Mutating a nanobody against a Saprospirales four helix bundle protein

Target, a four helix bundle protein from Saprospirales: MNPDSIERLKNRFKIWAVETIKFARNLPRDEEYMILRKQMIRSASGGAANYRAACRSKSDRDFINKLKIVEEEIDETMFWIEMIDMLRDEERYKNESVYREANELLSITIASIITTRKRLARLPS

Starting nanobody, numbered sequentially along the chain: EVQLVESGGGLVQAGGSLRLSCAASGSISSARFVGWYRQAPGKQRVVVASILDDGSKIYSNSVKGRFTISRDNAKNTVYLQMNSLKPEDTAVYYCWLYLRGLGSYWGQGTQVTVSS

Predicted starting complex, target first:
Amino acid sequence: MNPDSIERLKNRFKIWAVETIKFARNLPRDEEYMILRKQMIRSASGGAANYRAACRSKSDRDFINKLKIVEEEIDETMFWIEMIDMLRDEERYKNESVYREANELLSITIASIITTRKRLARLPS
Amino acid sequence: EVQLVESGGGLVQAGGSLRLSCAASGSISSARFVGWYRQAPGKQRVVVASILDDGSKIYSNSVKGRFTISRDNAKNTVYLQMNSLKPEDTAVYYCWLYLRGLGSYWGQGTQVTVSS
Repeated sequence: MNPDSIERLKNRFKIWAVETIKFARNLPRDEEYMILRKQMIRSASGGAANYRAACRSKSDRDFINKLKIVEEEIDETMFWIEMIDMLRDEERYKNESVYREANELLSITIASIITTRKRLARLPS
Repeated sequence: EVQLVESGGGLVQAGGSLRLSCAASGSISSARFVGWYRQAPGKQRVVVASILDDGSKIYSNSVKGRFTISRDNAKNTVYLQMNSLKPEDTAVYYCWLYLRGLGSYWGQGTQVTVSS
């Protein structure tokens, strides 16, 4: 990936984390939502921070390992949003822009892992 | 892969009690989430009770004060104590785990039927 695309994707992750924090801030103030707000902020922030770390990886193996952490953080953020929908007997928050962006970032992360694994498989042992 | 087996469902009169159990084939101690959801005929799935990895418990408003979730990590088992049961509690109850790095797992469910 060229340098401009890398910077653009790092910013995309950062923006997604900020939008997830804003989304969490607007949840109902009941205790259960405050608990889930904390979890969502942790996982979304972790996703953005770990993607930034992956961009400084020292090898393809290191890059894959760091991207697996990013994948986990994005998936967990999506899990908390899904849980919120199931608390309300609704699917409203699953259709929010932050959930859709998480799903897109997850797909990009998985594709990057696959591409990097294919590159490693072509190297002499 | 983690397998989940629910038990303890059945038919009970309104005002009665049941205790559900969920046995996991692997460790639940590192789970980010352990919980119960239910689905009544024609309705969406609803989370009724959960425990997060920091020990926080979350209950839906419809079951607060009546249901209690607990877990025994040594037995890899999650429990749901259901008191003061109402006909509206009639549903299939599913155990649900979210494991870091592995995702979500669900059991096959146990039927709870509350007669008036």

Every structure and outcome here is a model's prediction rather than an experimental measurement.

Round 1. Q: The binder's CDR3 residue Gly101 grazes target Glu72. Is the Gly101→Leu variant predicted to bind better or worse than the starting design? A: Worse; predicted binding drops. Leucine packs against target Glu71 and Glu72, while binder Val47 loses target Met83. A greasy side chain may be a poor match for these acidic neighbors. The starting design remains the current lead.

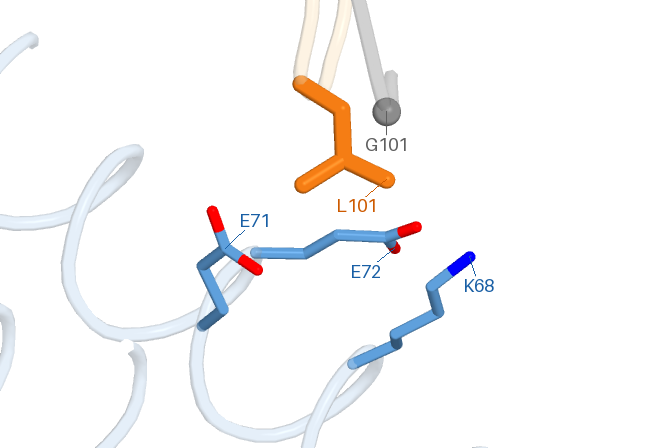
Gly101→Leu near target Lys68, Glu71 and Glu72, with the old residue gray, the new one orange and the target's residues blue. In every panel, a dashed line is a polar contact in that particular model; only those that persist from model to model count as bonds in the text.

Round 2. Q: Binder Arg32 (CDR1) bonds with target Gln39 and Glu76, Phe33 (CDR1) rests on Phe79 and Met83, Leu52 (CDR2) on Gln39 and Trp80, and Tyr98 (CDR3) hydrogen-bonds to Asp75 and the Glu76 backbone. Does Arg32→Phe/Phe33→Ile/Leu52→Asp/Tyr98→Phe improve predicted binding? A: No, it makes it far worse. No reliable complex emerges. Losing a positive charge and a hydroxyl, while putting an acid beside target Trp80, could all contribute.

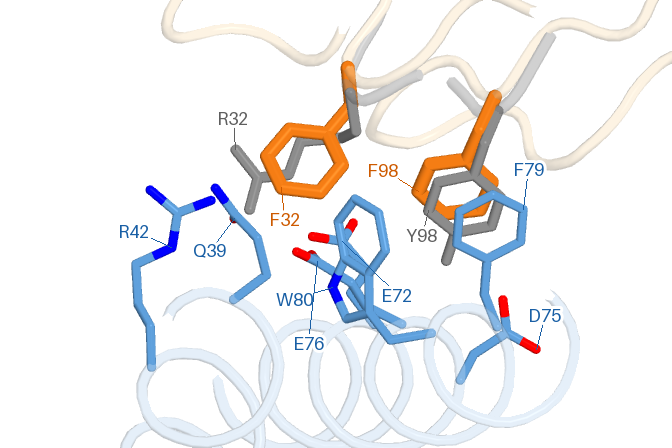
Tyr98→Phe and Arg32→Phe, laid onto the earlier pose near target Gln39, Asp75, Glu76 and Phe79.

Round 3. Q: Binder Phe33 and Tyr98 both lean on target Phe79, Asp54 (CDR2) brushes Gln39, and Arg100 (CDR3) lies near the like-charged Arg42. How does Phe33→Trp/Asp54→Gln/Tyr98→Ile/Arg100→Leu change predicted binding? A: It erodes it severely, leaving the binder's placement uncertain. Isoleucine cannot supply tyrosine's side-chain hydrogen bonds, and tryptophan may crowd the interface.

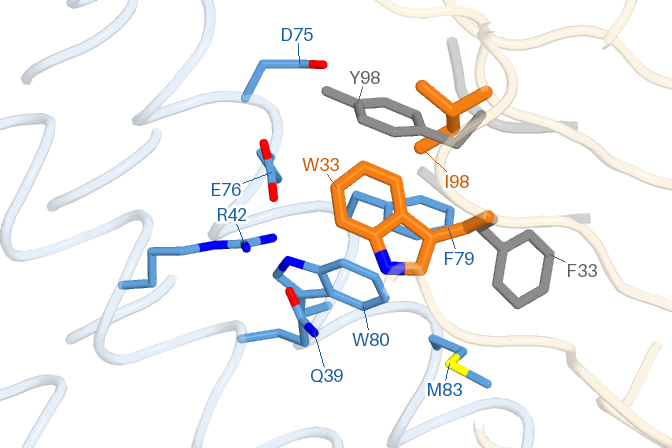
Tyr98→Ile and Phe33→Trp, laid onto the earlier pose near target Asp75, Phe79, Trp80 and Met83.

Round 4. Q: Binder Arg32 pairs with target Glu76, and Ile58 (CDR2) contacts Glu32, Ile35, Leu36, Met83 and Leu87. Binder Asp54 and Tyr59 only skim the target. With Arg32→Ile/Asp54→Tyr/Ile58→Val/Tyr59→Arg, should we expect improvement? A: No, expect a steep decline. Ile32 touches target Glu76 without a salt bridge, and the shorter Val58 reaches only Glu32 and Ile35. The other two positions stay marginal, so lost charge pairing and hydrophobic coverage are plausible causes.

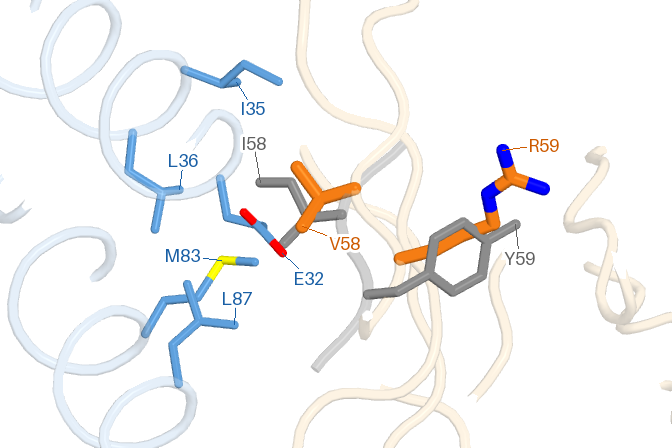
Ile58→Val and Tyr59→Arg near target Glu32, Ile35, Leu36, Met83 and Leu87.

Round 5. Q: Binder Leu52 sits against target Gln39 and Trp80, Tyr98 against Glu76 and Phe79, and Gly101 near Glu72. With Leu52→Ile/Tyr98→Asp/Gly101→Asp, is modelled binding tightened or loosened? A: Greatly loosened, by the look of it, with no dependable pose. Both new aspartates would face an acidic stretch of target helix, making repulsion a reasonable guess.

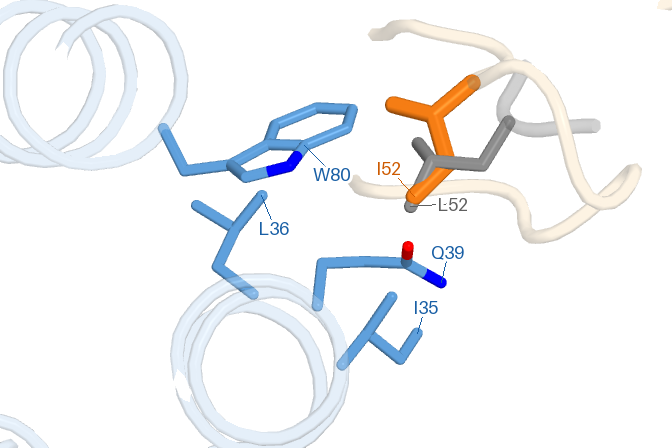
Leu52→Ile near target Ile35, Leu36, Gln39 and Trp80.

Round 6. Q: Binder Arg32 and Tyr98 make polar bonds around target Glu76, Ile58 covers the patch around Leu36, and Trp96 (CDR3) contacts Phe79 and Met86. What is Arg32→Tyr/Ile58→Arg/Trp96→Leu/Tyr98→Arg likely to do to predicted binding? A: Likely diminish it. The binder shifts: Tyr32 lies against target Glu76 and Trp80, Arg58 hydrogen-bonds to the Glu31 backbone, and Arg98 pairs with Asp75. These gains apparently fail to offset leaving the hydrophobic patch and losing binder Val47's backbone bond to target Met86. Leu96 makes no lasting contact.

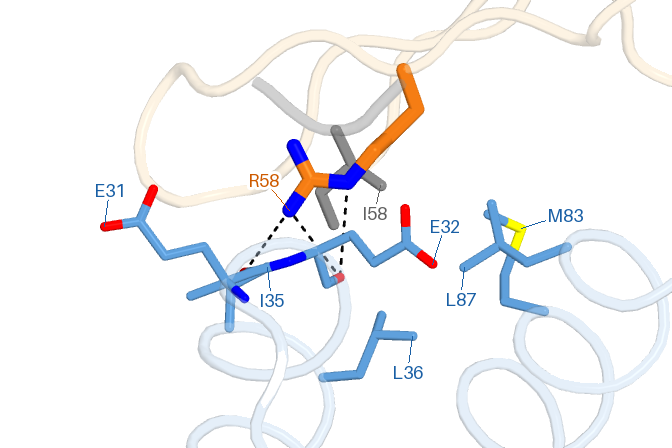
Ile58→Arg near target Glu31, Glu32, Ile35, Leu36 and Met83.

Round 7. Q: Binder Arg32 bonds with target Gln39 and Glu76, Ser56 (CDR2) contacts Ile35, Tyr59 grazes Glu32, and Tyr98 bonds with Asp75 and Glu76. Is Arg32→Lys/Ser56→Pro/Tyr59→Leu/Tyr98→Arg predicted to bind better or worse than the current lead? A: Worse; predicted binding falls. Lys32 keeps the salt bridge but loses target Gln39, while Pro56 and Leu59 touch what their predecessors did. Arg98 pairs with target Asp75 but gives up the Glu76 backbone bond, possibly a poor trade.

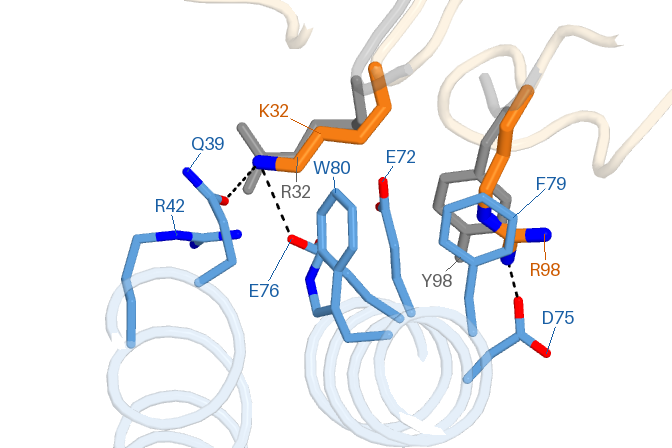
Tyr98→Arg and Arg32→Lys near target Gln39, Asp75, Glu76 and Phe79.

Round 8. Q: Binder Arg32 lies between target Glu76, which attracts it, and Arg42, which repels it. Does Arg32→Glu improve predicted binding? A: No, it makes it worse. The salt bridge and the hydrogen bond to target Gln39 disappear, and the new acid faces Glu76. This lone mutation suggests that complementing Glu76 matters more than accommodating Arg42.

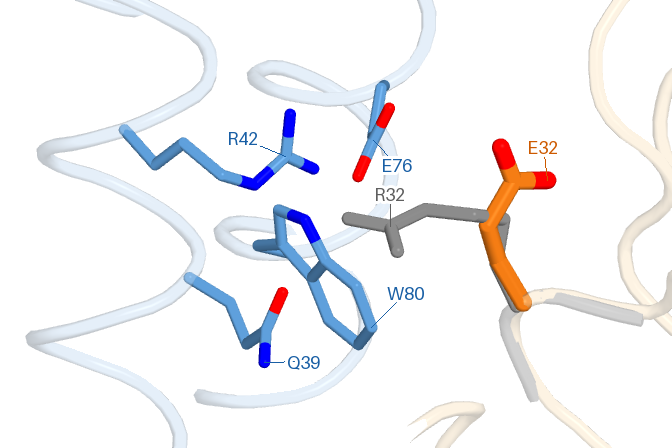
Arg32→Glu near target Gln39, Arg42, Glu76 and Trp80.

Round 9. Q: Binder Arg32 pairs with target Glu76, while Ser50 (CDR2) and Gly101 lightly touch Met83 and Glu72, respectively. How does Arg32→Ile/Ser50→Leu/Gly101→Asp change predicted binding? A: It erodes it sharply, and no convincing pose remains. Removing a positive charge and adding a negative one probably both sit badly with this acidic surface.

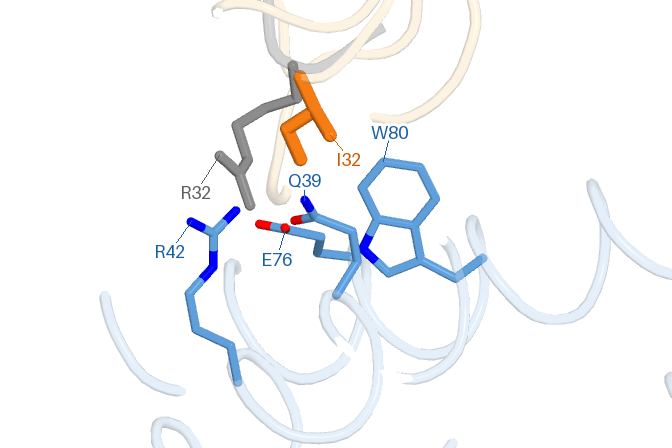
Arg32→Ile, laid onto the earlier pose near target Gln39, Arg42, Glu76 and Trp80.

Round 10. Q: Binder Arg32 and Tyr98 both engage target Glu76, while Asp54 and Lys57 (CDR2) brush Gln39 and Ile35. With Arg32→Ser/Asp54→Gln/Lys57→Ile/Tyr98→Asn, should we expect improvement? A: No, expect a large decline. The complex cannot be modelled with confidence. Serine and asparagine are polar, but perhaps too short to replace the original bonds and packing.

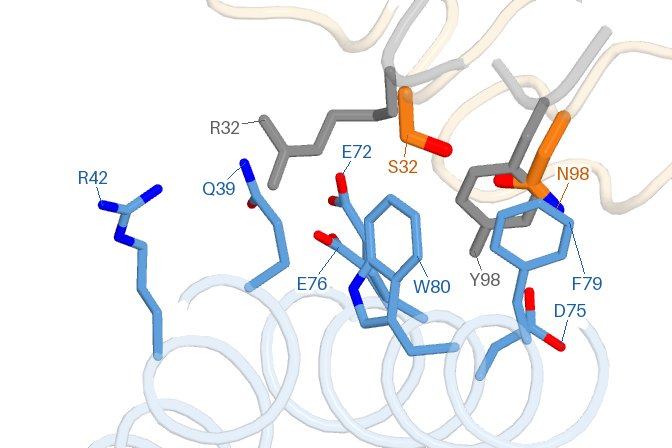
Tyr98→Asn and Arg32→Ser near target Gln39, Asp75, Glu76 and Phe79.

Round 11. Q: Binder Arg32 bonds with target Gln39 and Glu76, Lys57 skims Ile35, and Ser104 (CDR3) skims Phe79. With Arg32→Lys/Lys57→Leu/Ser104→Thr, is modelled binding tightened or loosened? A: Tightened, by the look of it. Lys32 keeps both bonds and adds packing against target Glu76 and Trp80, and binder Arg100 now rests on target Glu72. Leu57 and Thr104 remain peripheral. Lysine's flexible chain may fit well, but it also appeared in round 7 and cannot take sole credit. All three mutations enter the current lead.

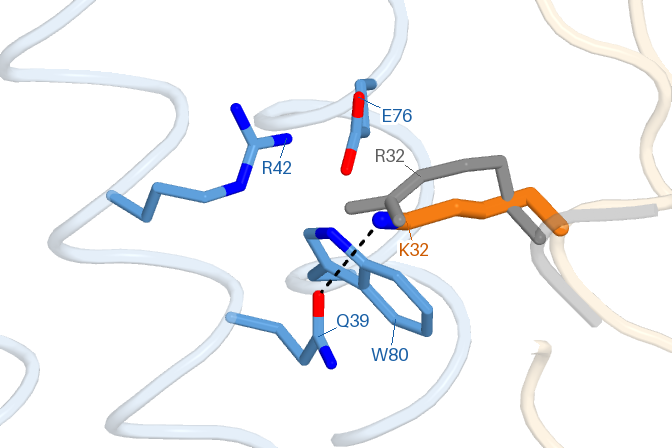
Arg32→Lys near target Gln39, Arg42, Glu76 and Trp80.

Round 12. Q: Binder Ser56 contacts target Ile35, Trp96 and Tyr98 lean on Phe79, and Arg100 touches Glu72 and pairs with Glu76. What is Ser56→Met/Trp96→Pro/Tyr98→Phe/Arg100→Phe likely to do to predicted binding? A: Likely diminish it greatly; no trustworthy pose is found. The phenylalanines offer neither hydroxyl nor charge to the target's acids, and proline may distort the base of CDR3.

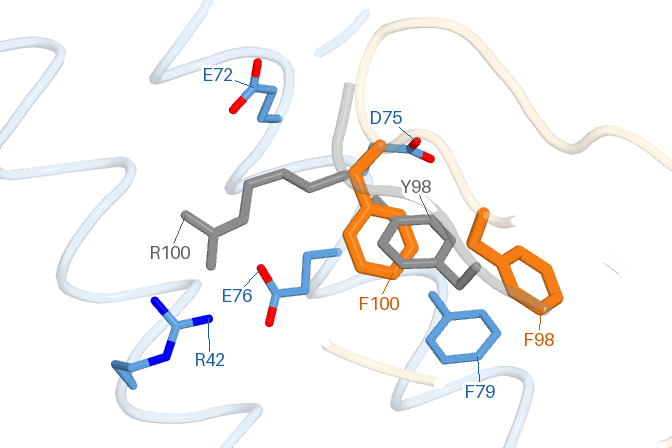
Arg100→Phe and Tyr98→Phe near target Glu72, Asp75, Glu76 and Phe79.

Round 13. Q: Binder Leu57 and Gly101 graze target Ile35 and Glu72, while Tyr98 and Arg100 bond with Glu76. Is Leu57→Met/Tyr98→Gly/Arg100→Gly/Gly101→Glu predicted to bind better or worse than the current lead? A: Far worse; predicted binding plunges, and the placement is unresolved. The glycines remove two interacting side chains and may make CDR3 floppy, while glutamate adds a potentially repulsive charge.

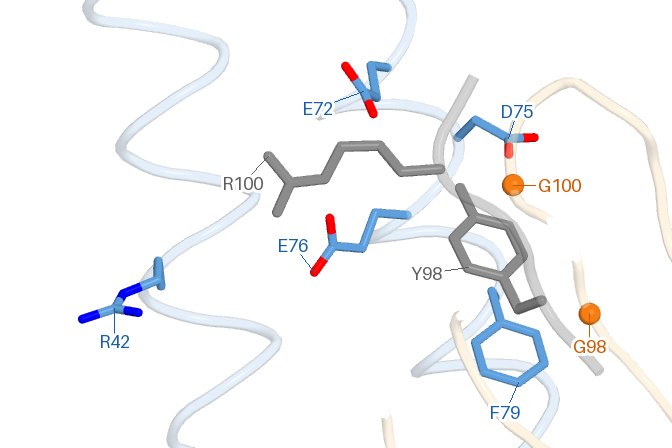
Tyr98→Gly and Arg100→Gly near target Glu72, Asp75, Glu76 and Phe79.

Round 14. Q: Binder Leu99 (CDR3) has no consistent contact with the target. Does Leu99→Phe improve predicted binding? A: Yes, and it joins the current lead. Phe99 makes no consistent contact either, but neighboring Arg100 exchanges packing on target Glu72 for a salt bridge. The ring may help shape the loop, though that is only an inference.

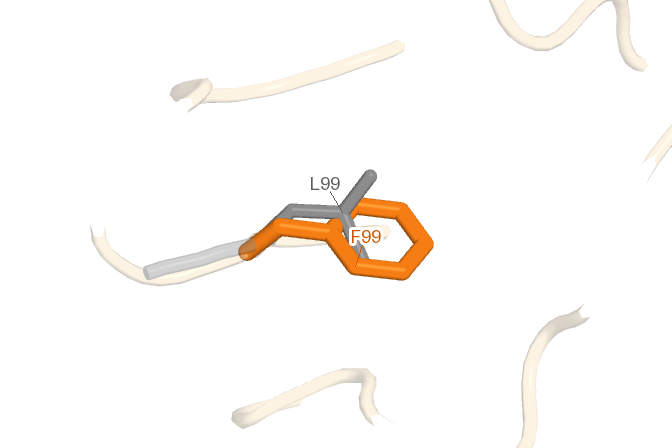
Leu99→Phe, with no target residue close enough to be drawn.

Round 15. Q: Binder Phe33 contacts target Phe79 and Met83, Asp54 brushes Gln39, Ser56 meets Ile35, and Trp96 rests on Phe79 and Met86. How does Phe33→Val/Asp54→Gly/Ser56→Thr/Trp96→Val change predicted binding? A: It boosts it, and all four are kept. Val33 packs against target Phe79 and Trp80, Thr56 retains Ile35, and Gly54 and Val96 make no lasting contact. Binder Val46 gains target Met86 and Lys64 pairs with Glu31, while Lys32 loses Gln39 and Ile58 loses Glu32. Smaller side chains may let the framework settle closer, but the contacts do not clearly explain the gain.

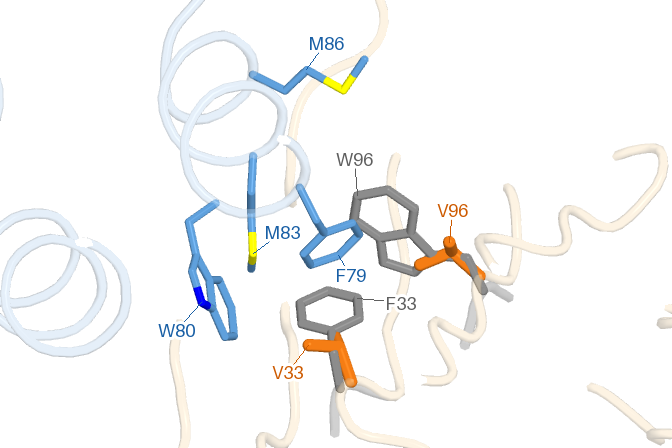
Phe33→Val and Trp96→Val near target Phe79, Trp80, Met83 and Met86.

The best design combines rounds 11, 14 and 15. It is predicted to bind far better than the start, with a confidently modelled interface: EVQLVESGGGLVQAGGSLRLSCAASGSISSAKVVGWYRQAPGKQRVVVASILDGGTLIYSNSVKGRFTISRDNAKNTVYLQMNSLKPEDTAVYYCVLYFRGLGTYWGQGTQVTVSS

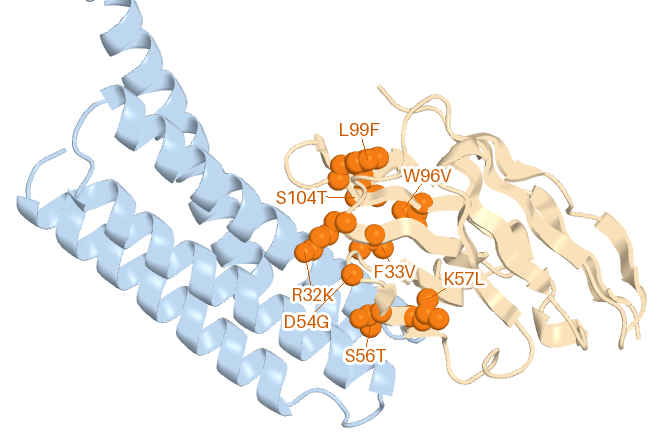
The final complex, with the target pale blue, the binder pale orange and side chains that differ from the start as orange spheres.

The predictions favor positive charge facing the target's acidic helix: binder Lys32 pairs with Glu76, and Arg100 with Glu72, Glu73 and Glu76. They also favor keeping binder Tyr98, whose hydroxyl and ring suit target Asp75, Glu76 and Phe79. Every variant replacing it fares worse, although each carries other mutations too.

Hydrophobic packing carries much of the rest: binder Val33 against target Phe79 and Trp80, Leu52 against Trp80, and Ile58 against Ile35 and Leu36. In the framework, binder Tyr37, Val46 and Val47 gather around target Met86, Lys43 and Gln44 engage the Asp89 loop, and Lys64 pairs with Glu31 and Glu32. Large rings appear unnecessary at binder positions 33 and 96, while phenylalanine is favored at 99.

The predictions argue against an acid at binder position 32 and leucine at 101. Less directly, they discourage acids at 98 and 101, removing the positive charge at 32 or 100, and shortening or charging Ile58.